Client: A methionine on the target, a DUF4325 domain-containing protein from Gammaproteobacteria, meets two helices of this 66-residue minibinder.

The target sequence is: MKIIVEEVVGSNAISMQSGRNLYEKIHAPLIASEHVELDFSGVELFASPFFNASIGLLLQDIKLENLQRDMNIINLSTFGRQLLNLVIENAIKYYAMDAASDANLNEIIKNSDD

The starting binder is: MDEEVEEIIEILREELGFSDEKAISFVFYGGALPDLFPEENERAREVLARRMGDDVARFYFFPPAR

Predicted starting complex, target first:
């Protein structure tokens, strides 16, 4: 599945609502372990609320390794990727204590005892 | 600029006395850098939660880990 992000959110990927609109298109496919390609061609402006609500929110119930396997992002500027990386880092910390991350937390605790 | 974003910028200016530049910076990047200005980030989140709800506030100004 390929998504032209500009067609979903326009040229300004800045608001929480625009991030939620993208999230709603990609969440179910990614839960089903389908491949998703996000093409950021034409998106000119980025802000953290957009990434927090679109990609960061996925980490609530999808493991990072599964996102890395199934999600491909193309034509995102260097600045956009830097901002996304910060968002992902924060989401990992935040959602580690959620219900969706309980299984991951148990795995981390088990490995730490080793 | 998005109507949602412009509303939030204005809320920060009105409630916290932020300049235009500071309000824009907090709205655009505060949720990615919560530790840079942690007290101001928390105040912004609290104000936004009161004005627009917790859901909006958490995505604009990321809360500390529970």
């Amino acid at each position: 599945m390929k998504i032209i992000v500009e067609e979903v959110v326009g040229s300004n990927a800045i608001s929480m609502q625009s991030g939620r609109n993208l999230y709603e298109k990609i969440h179910a496919p990614l839960i089903a372990s389908e491949h998703v390609e996000l093409d950021f061609s034409g998106v000119e402006l980025f802000a953290s609320p957009f990434f927090n609500a679109s990609i960061g929110l996925l980490l609530q119930d999808i493991k990072l390794e599964n996102l890395q396997r199934d999600m491909n992002i193309i034509n995102l500027s260097t600045f956009g990727r830097q901002l996304l990386n910060l968002v992902i880092e924060n989401a990992i910390k935040y959602y580690a204590m959620d219900a969706a991350s309980d299984a991951n937390l148990n795995e981390i605790i088990k490995n730490s005892d080793d | 600029m998005d109507e949602e974003v412009e509303e939030i910028i204005e809320i920060l200016r009105e409630e916290l006395g932020f300049s235009d530049e500071k309000a824009i910076s907090f709205v655009f990047y505060g949720g990615a850098l919560p530790d840079l200005f942690p007290e101001e980030n928390e105040r912004a989140r609290e104000v936004l939660a009161r004005r627009m709800g917790d859901d909006v506030a958490r995505f604009y100004f990321f809360p500390p880990a529970r």

Consultant: That is target Met16, touched by binder helices 1 and 4. All structures and binding effects here are model predictions, not experimental findings. Each step edits the reference, meaning the best binder so far.

Client: Take Phe28→Leu/Ala32→Val/Asp55→Glu. In binder helix 2, Phe28 rests on target Ile14, Leu45 and Ala47, and Ala32 contacts target Leu86 and Asn90. Asp55, in helix 4, grazes target Met16 and Arg20. Is this variant a stronger binder?

Consultant: No, it is predicted to be weaker. Val32 reaches more target residues but loses the Asn90 hydrogen bond, and Glu55 pairs with Arg20. Leu28 loses Ile14 and Leu45, a possible cost.

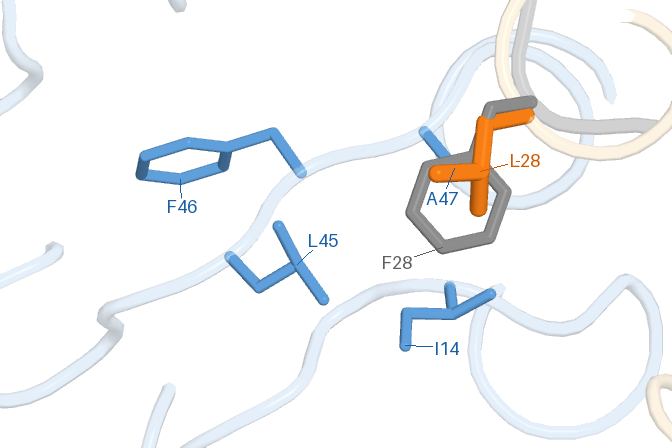
Phe28→Leu, with the old side chain gray, the new one orange, and target Ile14, Leu45, Phe46 and Ala47 blue. Only one of the repeated predictions is pictured each time, with dashes for its possible hydrogen bonds; only those that persist from model to model count as bonds in the text.

Client: Binder Asp20, in helix 2, has no steady contact, and loop residue Ala65 only brushes target Lys93 and Tyr94. Does Asp20→Arg/Ala65→Pro leave binding intact?

Consultant: Yes, and predicted binding improves, so both edits enter the reference. Neither new residue holds a target contact. Binder Arg58 gains a hydrogen bond to target Gln60, while binder Asp2 loses one to target Ser15. Proline may stiffen the tail, but the contacts offer no clear explanation.

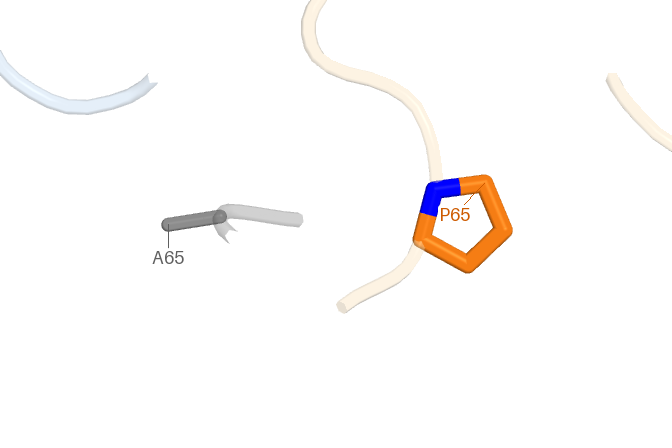
Ala65→Pro, with the old binder laid onto the new pose.

Client: Binder Phe28 still covers its hydrophobic patch, and Asp55 now forms a salt bridge with target Arg20. Does the Phe28→Leu/Asp55→Glu variant bind less well?

Consultant: Yes, less well in the model. Glu55 keeps the bridge, and Leu28 keeps the backbone hydrogen bonds to target Ser48 but misses target Leu45. Leucine probably covers the patch less fully than a ring.

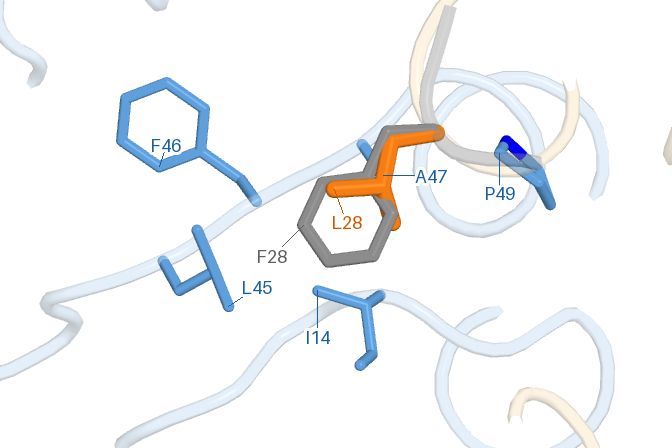
Phe28→Leu beside target Ile14, Leu45 and Ala47.

Client: Binder Glu4, in helix 1, hydrogen-bonds to the target's Met16 backbone, and loop residue Phe62 nestles among target Asn52, Asn90, Ala91, Tyr94 and Tyr95. Does Glu4→Gly/Phe62→Leu reduce affinity?

Consultant: Yes, predicted affinity falls sharply. Gly4 makes no steady contact, Leu62 retains only Asn90 and Tyr94, and the bridge to target Arg20 disappears. Glycine may also loosen the helix, though either edit could be responsible.

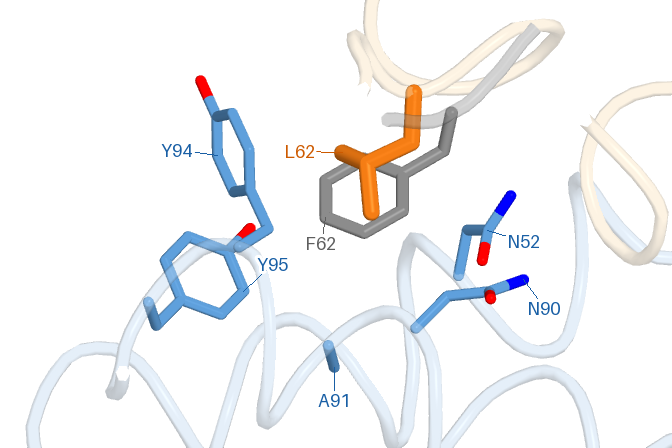
Phe62→Leu beside target Asn90, Tyr94 and Tyr95.

Client: Binder Val56, in helix 4, touches target Met16, next to Asp55's salt bridge, while Phe28 lies on its patch. Is Phe28→Leu/Asp55→Glu/Val56→Ala stronger than the reference?

Consultant: No, it is predicted to be about equivalent, and the reference stays. Leu28 loses target Ile14 and Leu45, but binder Glu4, Glu55 and Ala56 all lean on Met16, and binder Gly31 gains backbone hydrogen bonds to target Ser48 and Asn52. These gains may offset the missing ring.

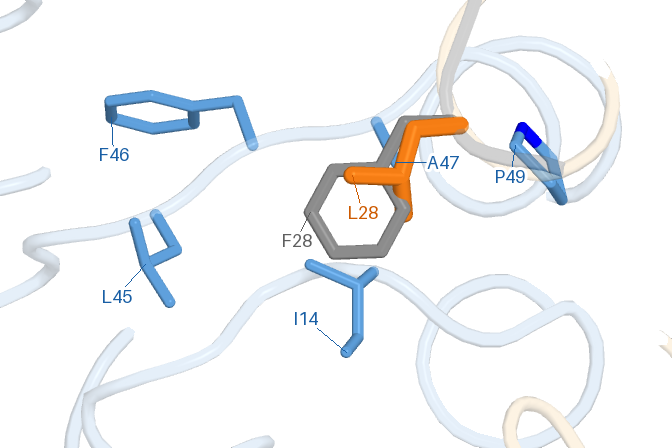
Phe28→Leu near target Ile14, Ala47 and Pro49.

Client: Binder Gly31, in helix 2, hydrogen-bonds through its backbone to target Asn90, and Val56 meets target Met16. Does Gly31→Pro/Val56→Ala leave binding intact?

Consultant: No, it greatly impairs modelled binding. Pro31 keeps the Asn90 bond, and Ala56 scarcely reaches Met16. Proline restricts the backbone and lacks an amide hydrogen, so it may strain a position suited to glycine.

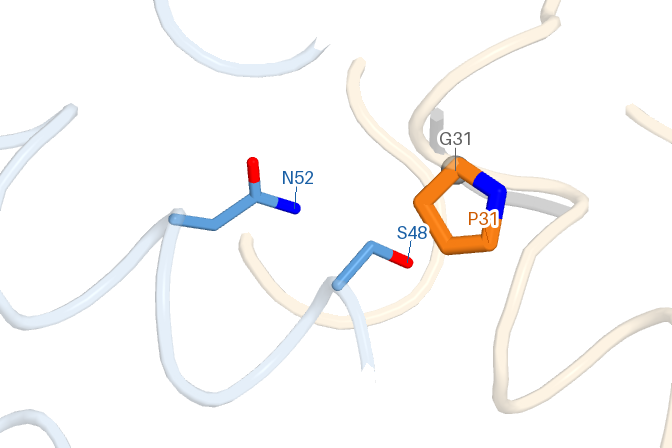
Gly31→Pro beside target Ser48 and Asn52.

Client: Phe28→Leu/Glu42→Arg/Asp55→Glu changes the ring on the patch, a helix 3 residue without steady contact, and target Arg20's partner. Does it bind less well?

Consultant: Yes, less well by prediction. Arg42 finds no steady partner, Glu55 keeps the bridge, and Leu28 again misses target Leu45. The charge reversal apparently cannot compensate.

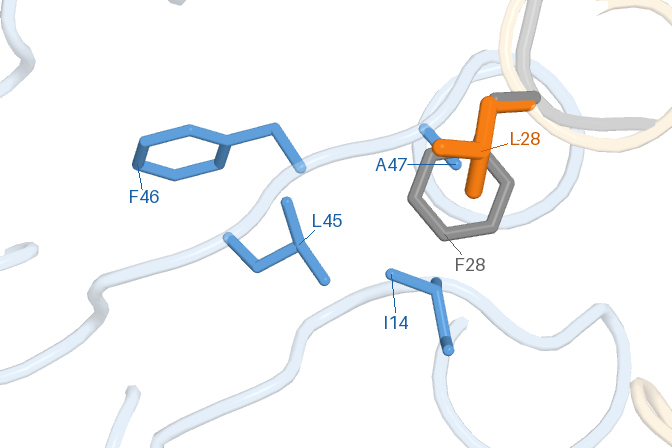
Phe28→Leu with target Ile14, Leu45 and Phe46.

Client: Binder Asp55 pairs with target Arg20, and Phe62 sits in the pocket by target Tyr94. Does Asp55→Glu/Phe62→Met reduce affinity?

Consultant: No, computed affinity seems steady, and the reference is unchanged. The bridge persists, while Met62 touches only target Tyr94 and Tyr95. Flexible methionine may lie against these rings well enough to replace phenylalanine.

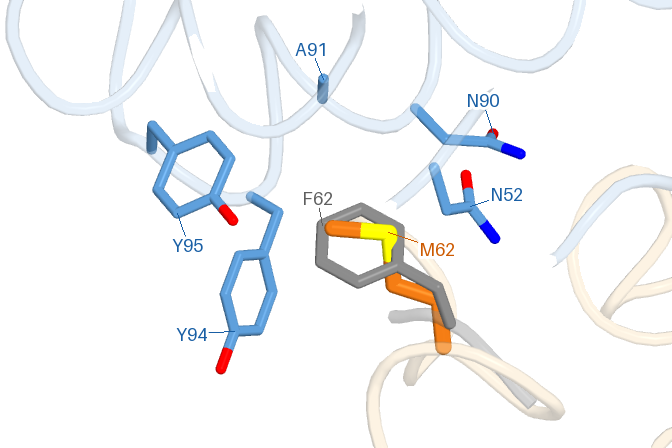
Phe62→Met beside target Asn52, Tyr94 and Tyr95.

Client: Gly31→Pro/Asp55→Glu alters the binder's partners for target Asn90 and Arg20. Is this a stronger binder?

Consultant: No, it is predicted to be far weaker. Both interactions survive, so contacts do not explain it. Since Glu55 is tolerated elsewhere, proline's backbone constraint is the likelier cause.

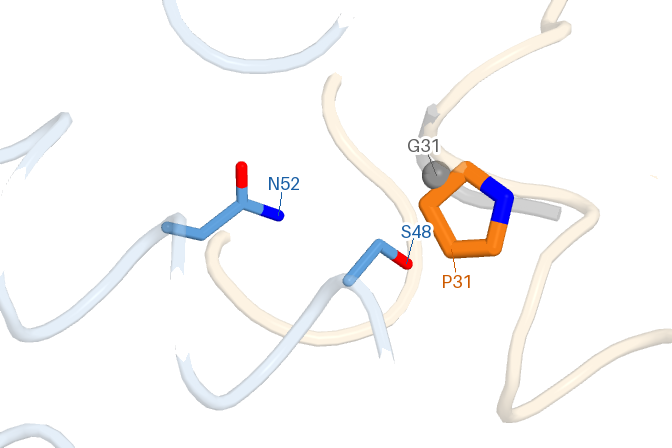
Gly31→Pro near target Ser48 and Asn52.

Client: With binder Phe28 on its patch and Val56 on target Met16, does Phe28→Leu/Val56→Ala leave binding intact?

Consultant: No, it impairs predicted binding. Ala56 still touches Met16, but Leu28 loses target Leu45. Adding Glu55 to these edits gives the earlier tie, which suggests that Glu55 and Ala56 compensate only together.

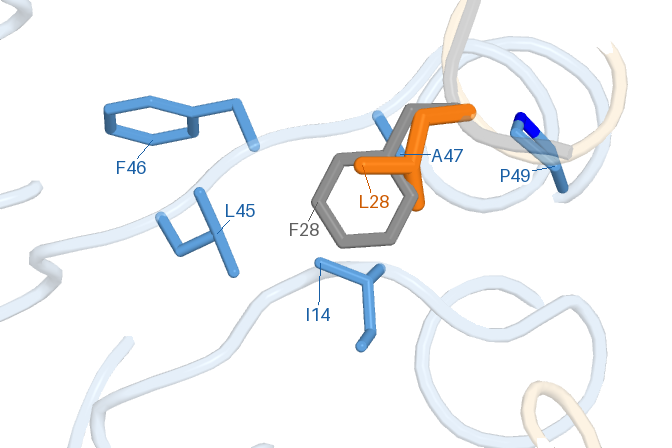
Phe28→Leu among target Ile14, Leu45 and Pro49.

Client: Binder Ala32 contacts target Leu86 and Asn90. Tyr60, in helix 4, lies against target Met16 and Pro49 and hydrogen-bonds to the Met16 backbone. Does Ala32→Asp/Tyr60→Phe bind less well?

Consultant: Yes, far less well in the prediction, which cannot place the binder reliably. Putting a charge beside Leu86 and removing tyrosine's hydroxyl are both plausible causes.

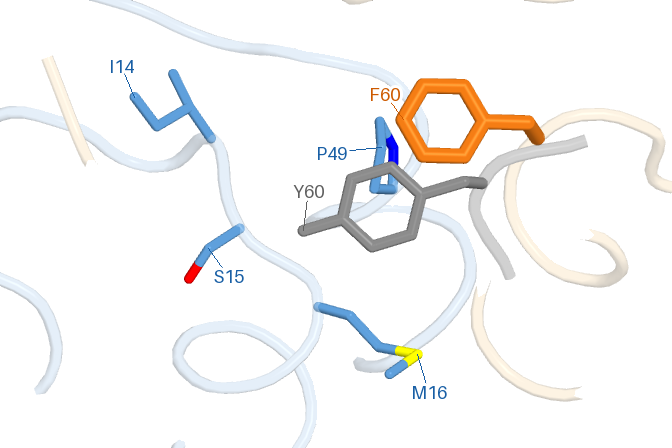
Tyr60→Phe beside target Met16 and Pro49.

Client: Binder Glu4 bonds to the target's Met16 backbone, and Phe59, in helix 4, sits among target Met16, Asn52, Ala53 and Leu57. Does Glu4→Asp/Phe59→Glu reduce affinity?

Consultant: Yes, expected affinity drops steeply, and no dependable arrangement emerges. Burying glutamate in that largely nonpolar pocket is probably costly, and the shorter Asp4 may contribute.

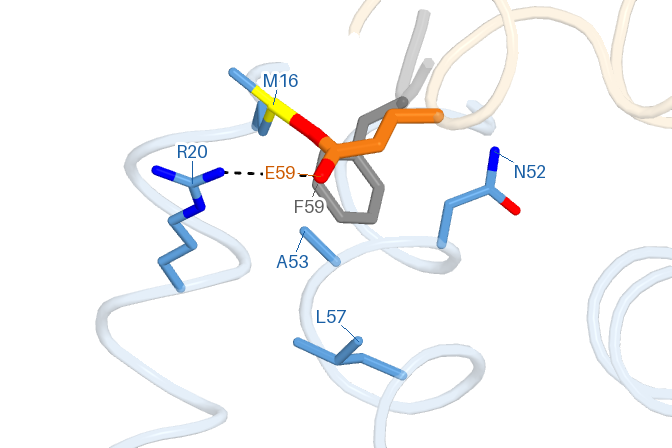
Phe59→Glu beside target Met16, Ala53 and Leu57.

Client: Binder Val5, in helix 1, touches target Ile14 and Ser15, and loop residue Leu33 touches target Leu86. Is Val5→Phe/Leu33→Trp a stronger binder?

Consultant: No, it is modelled as much weaker. Phe5 adds target Ala47 and Pro49, and Trp33 keeps Leu86, so lost contacts are not the explanation. Either ring may crowd its surroundings.

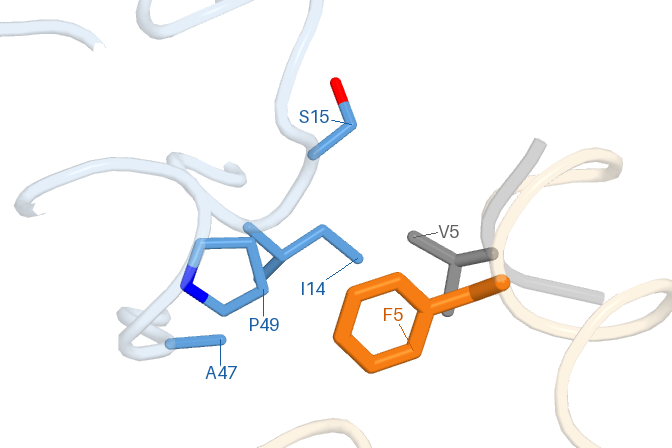
Val5→Phe beside target Ile14, Ser15, Ala47 and Pro49.

Client: Binder Asp55 pairs with target Arg20, while Val56 and Tyr60 meet target Met16. Does Asp55→Ser/Val56→Ala/Tyr60→Phe leave binding intact?

Consultant: No, predicted binding suffers badly, and the binder's placement is uncertain. Removing a charge, some bulk and a hydroxyl together probably undermines the grip around Met16.

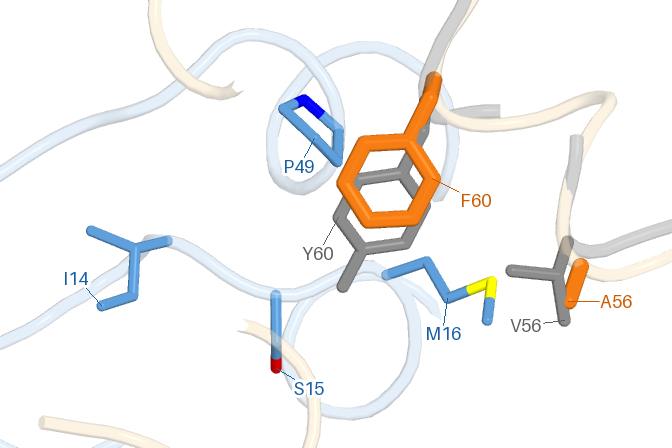
Tyr60→Phe and Val56→Ala near target Met16 and Pro49.

Client: Binder Tyr29, in helix 2, rests on target Phe79 and Leu83, and Tyr60 on target Met16 and Pro49. Does Tyr29→Trp/Tyr60→Asn bind less well?

Consultant: Yes, far less well as computed, with no trustworthy complex. Asparagine is probably too short to replace tyrosine, though tryptophan's bulk could also matter.

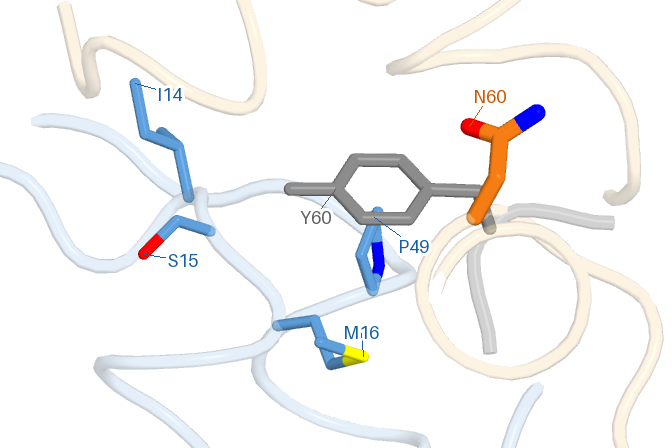
Tyr60→Asn near target Met16 and Pro49, with the variant laid onto the earlier design's pose.

Client: Binder Phe28 spans target Ile14, Leu45 and Ala47, and loop residue Pro64 touches target Tyr94. Does Phe28→Met/Pro64→Ile reduce affinity?

Consultant: Yes, predicted affinity decreases. Met28 keeps only Ala47 of that patch, Ile64 shifts to target Asn90, and polar links to target Arg20, Gln60 and Tyr95 vanish. Poorer coverage of the patch may again contribute.

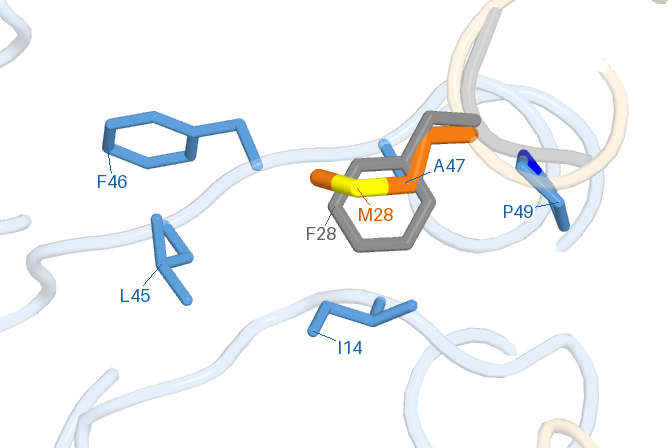
Phe28→Met beside target Ile14, Leu45 and Ala47.

Client: Binder Val27, in helix 2, skims target Ser48 and Pro49, Leu33 meets target Leu86, and Phe62 occupies its pocket. Is Val27→Phe/Leu33→Val/Phe62→Leu stronger?

Consultant: No, it is predicted to be far weaker. Phe27 reaches target Ile14 and Pro49, and Val33 keeps Leu86, but Leu62 holds only target Tyr94 and binder Glu4 loses its hydrogen bond. Branched leucine may fit the pocket worse than methionine, though no step isolates it.

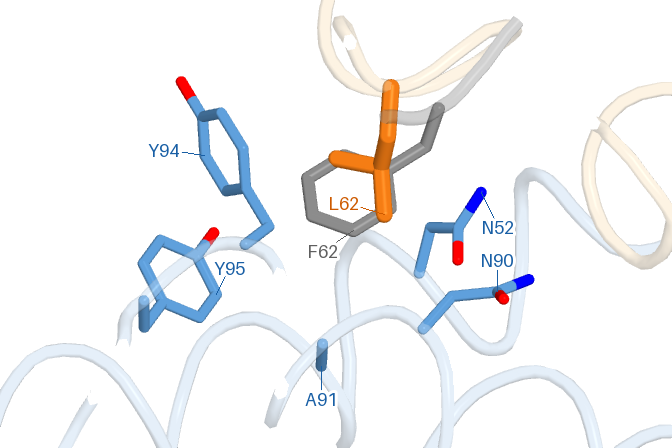
Phe62→Leu near target Asn90, Ala91 and Tyr94.

Client: Binder Val5 touches target Ile14 and Ser15, Asp55 pairs with target Arg20, and Val56 meets target Met16. Does Val5→Pro/Asp55→Glu/Val56→Ala leave binding intact?

Consultant: Yes, and predicted binding improves, making this the reference. Pro5 and Ala56 keep the old contacts, while Glu55 keeps the bridge and lies along Met16 and Arg20. Binder Glu4 also settles on Met16, and Gly31 bonds to target Ser48 and Asn52, as in the earlier variant with Glu55 and Ala56. That pair may allow closer seating, and proline may suit the start of helix 1.

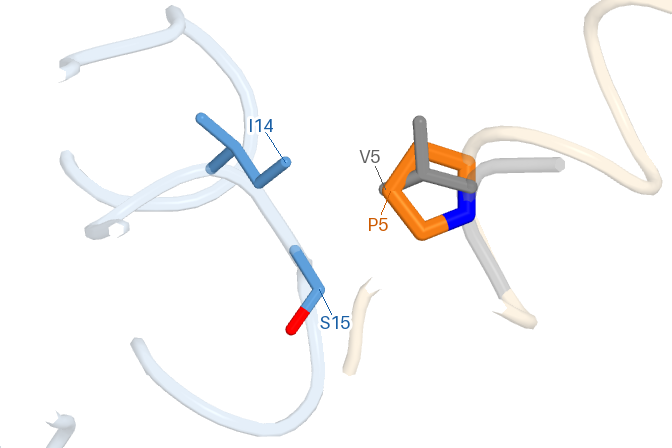
Val5→Pro beside target Ile14 and Ser15.

Client: Which design comes out best, and what does this target want?

Consultant: The best predicted binder carries Val5→Pro/Asp20→Arg/Asp55→Glu/Val56→Ala/Ala65→Pro: MDEEPEEIIEILREELGFSREKAISFVFYGGALPDLFPEENERAREVLARRMGDEAARFYFFPPPR

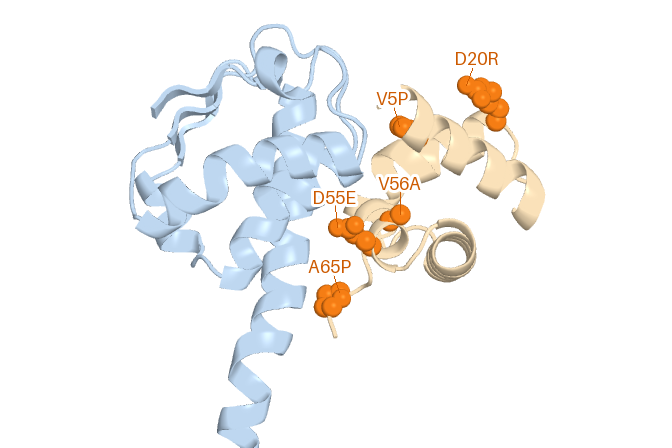
The final complex, with the target pale blue, the binder pale orange, and side chains that differ from the start as orange spheres.

Consultant: The predictions favor surrounding target Met16 with binder Phe59's nonpolar ring and with Tyr60 and Glu4, which hydrogen-bond to its backbone. Nearby, they favor a long acidic side chain at binder position 55 for target Arg20, paired with a small one at 56.

Elsewhere on the binder, they favor phenylalanine at 28 over target Ile14 and Ala47, glycine at 31, modest nonpolar residues at 32 and 33 against target Leu86, and phenylalanine or possibly methionine at 62 beside target Tyr94. They disfavor proline at 31, leucine at 62, acidic residues at 32 or 59, large rings at 5 and 33 together, and replacing Tyr60. Because every step combines edits, these preferences for single positions remain inferences.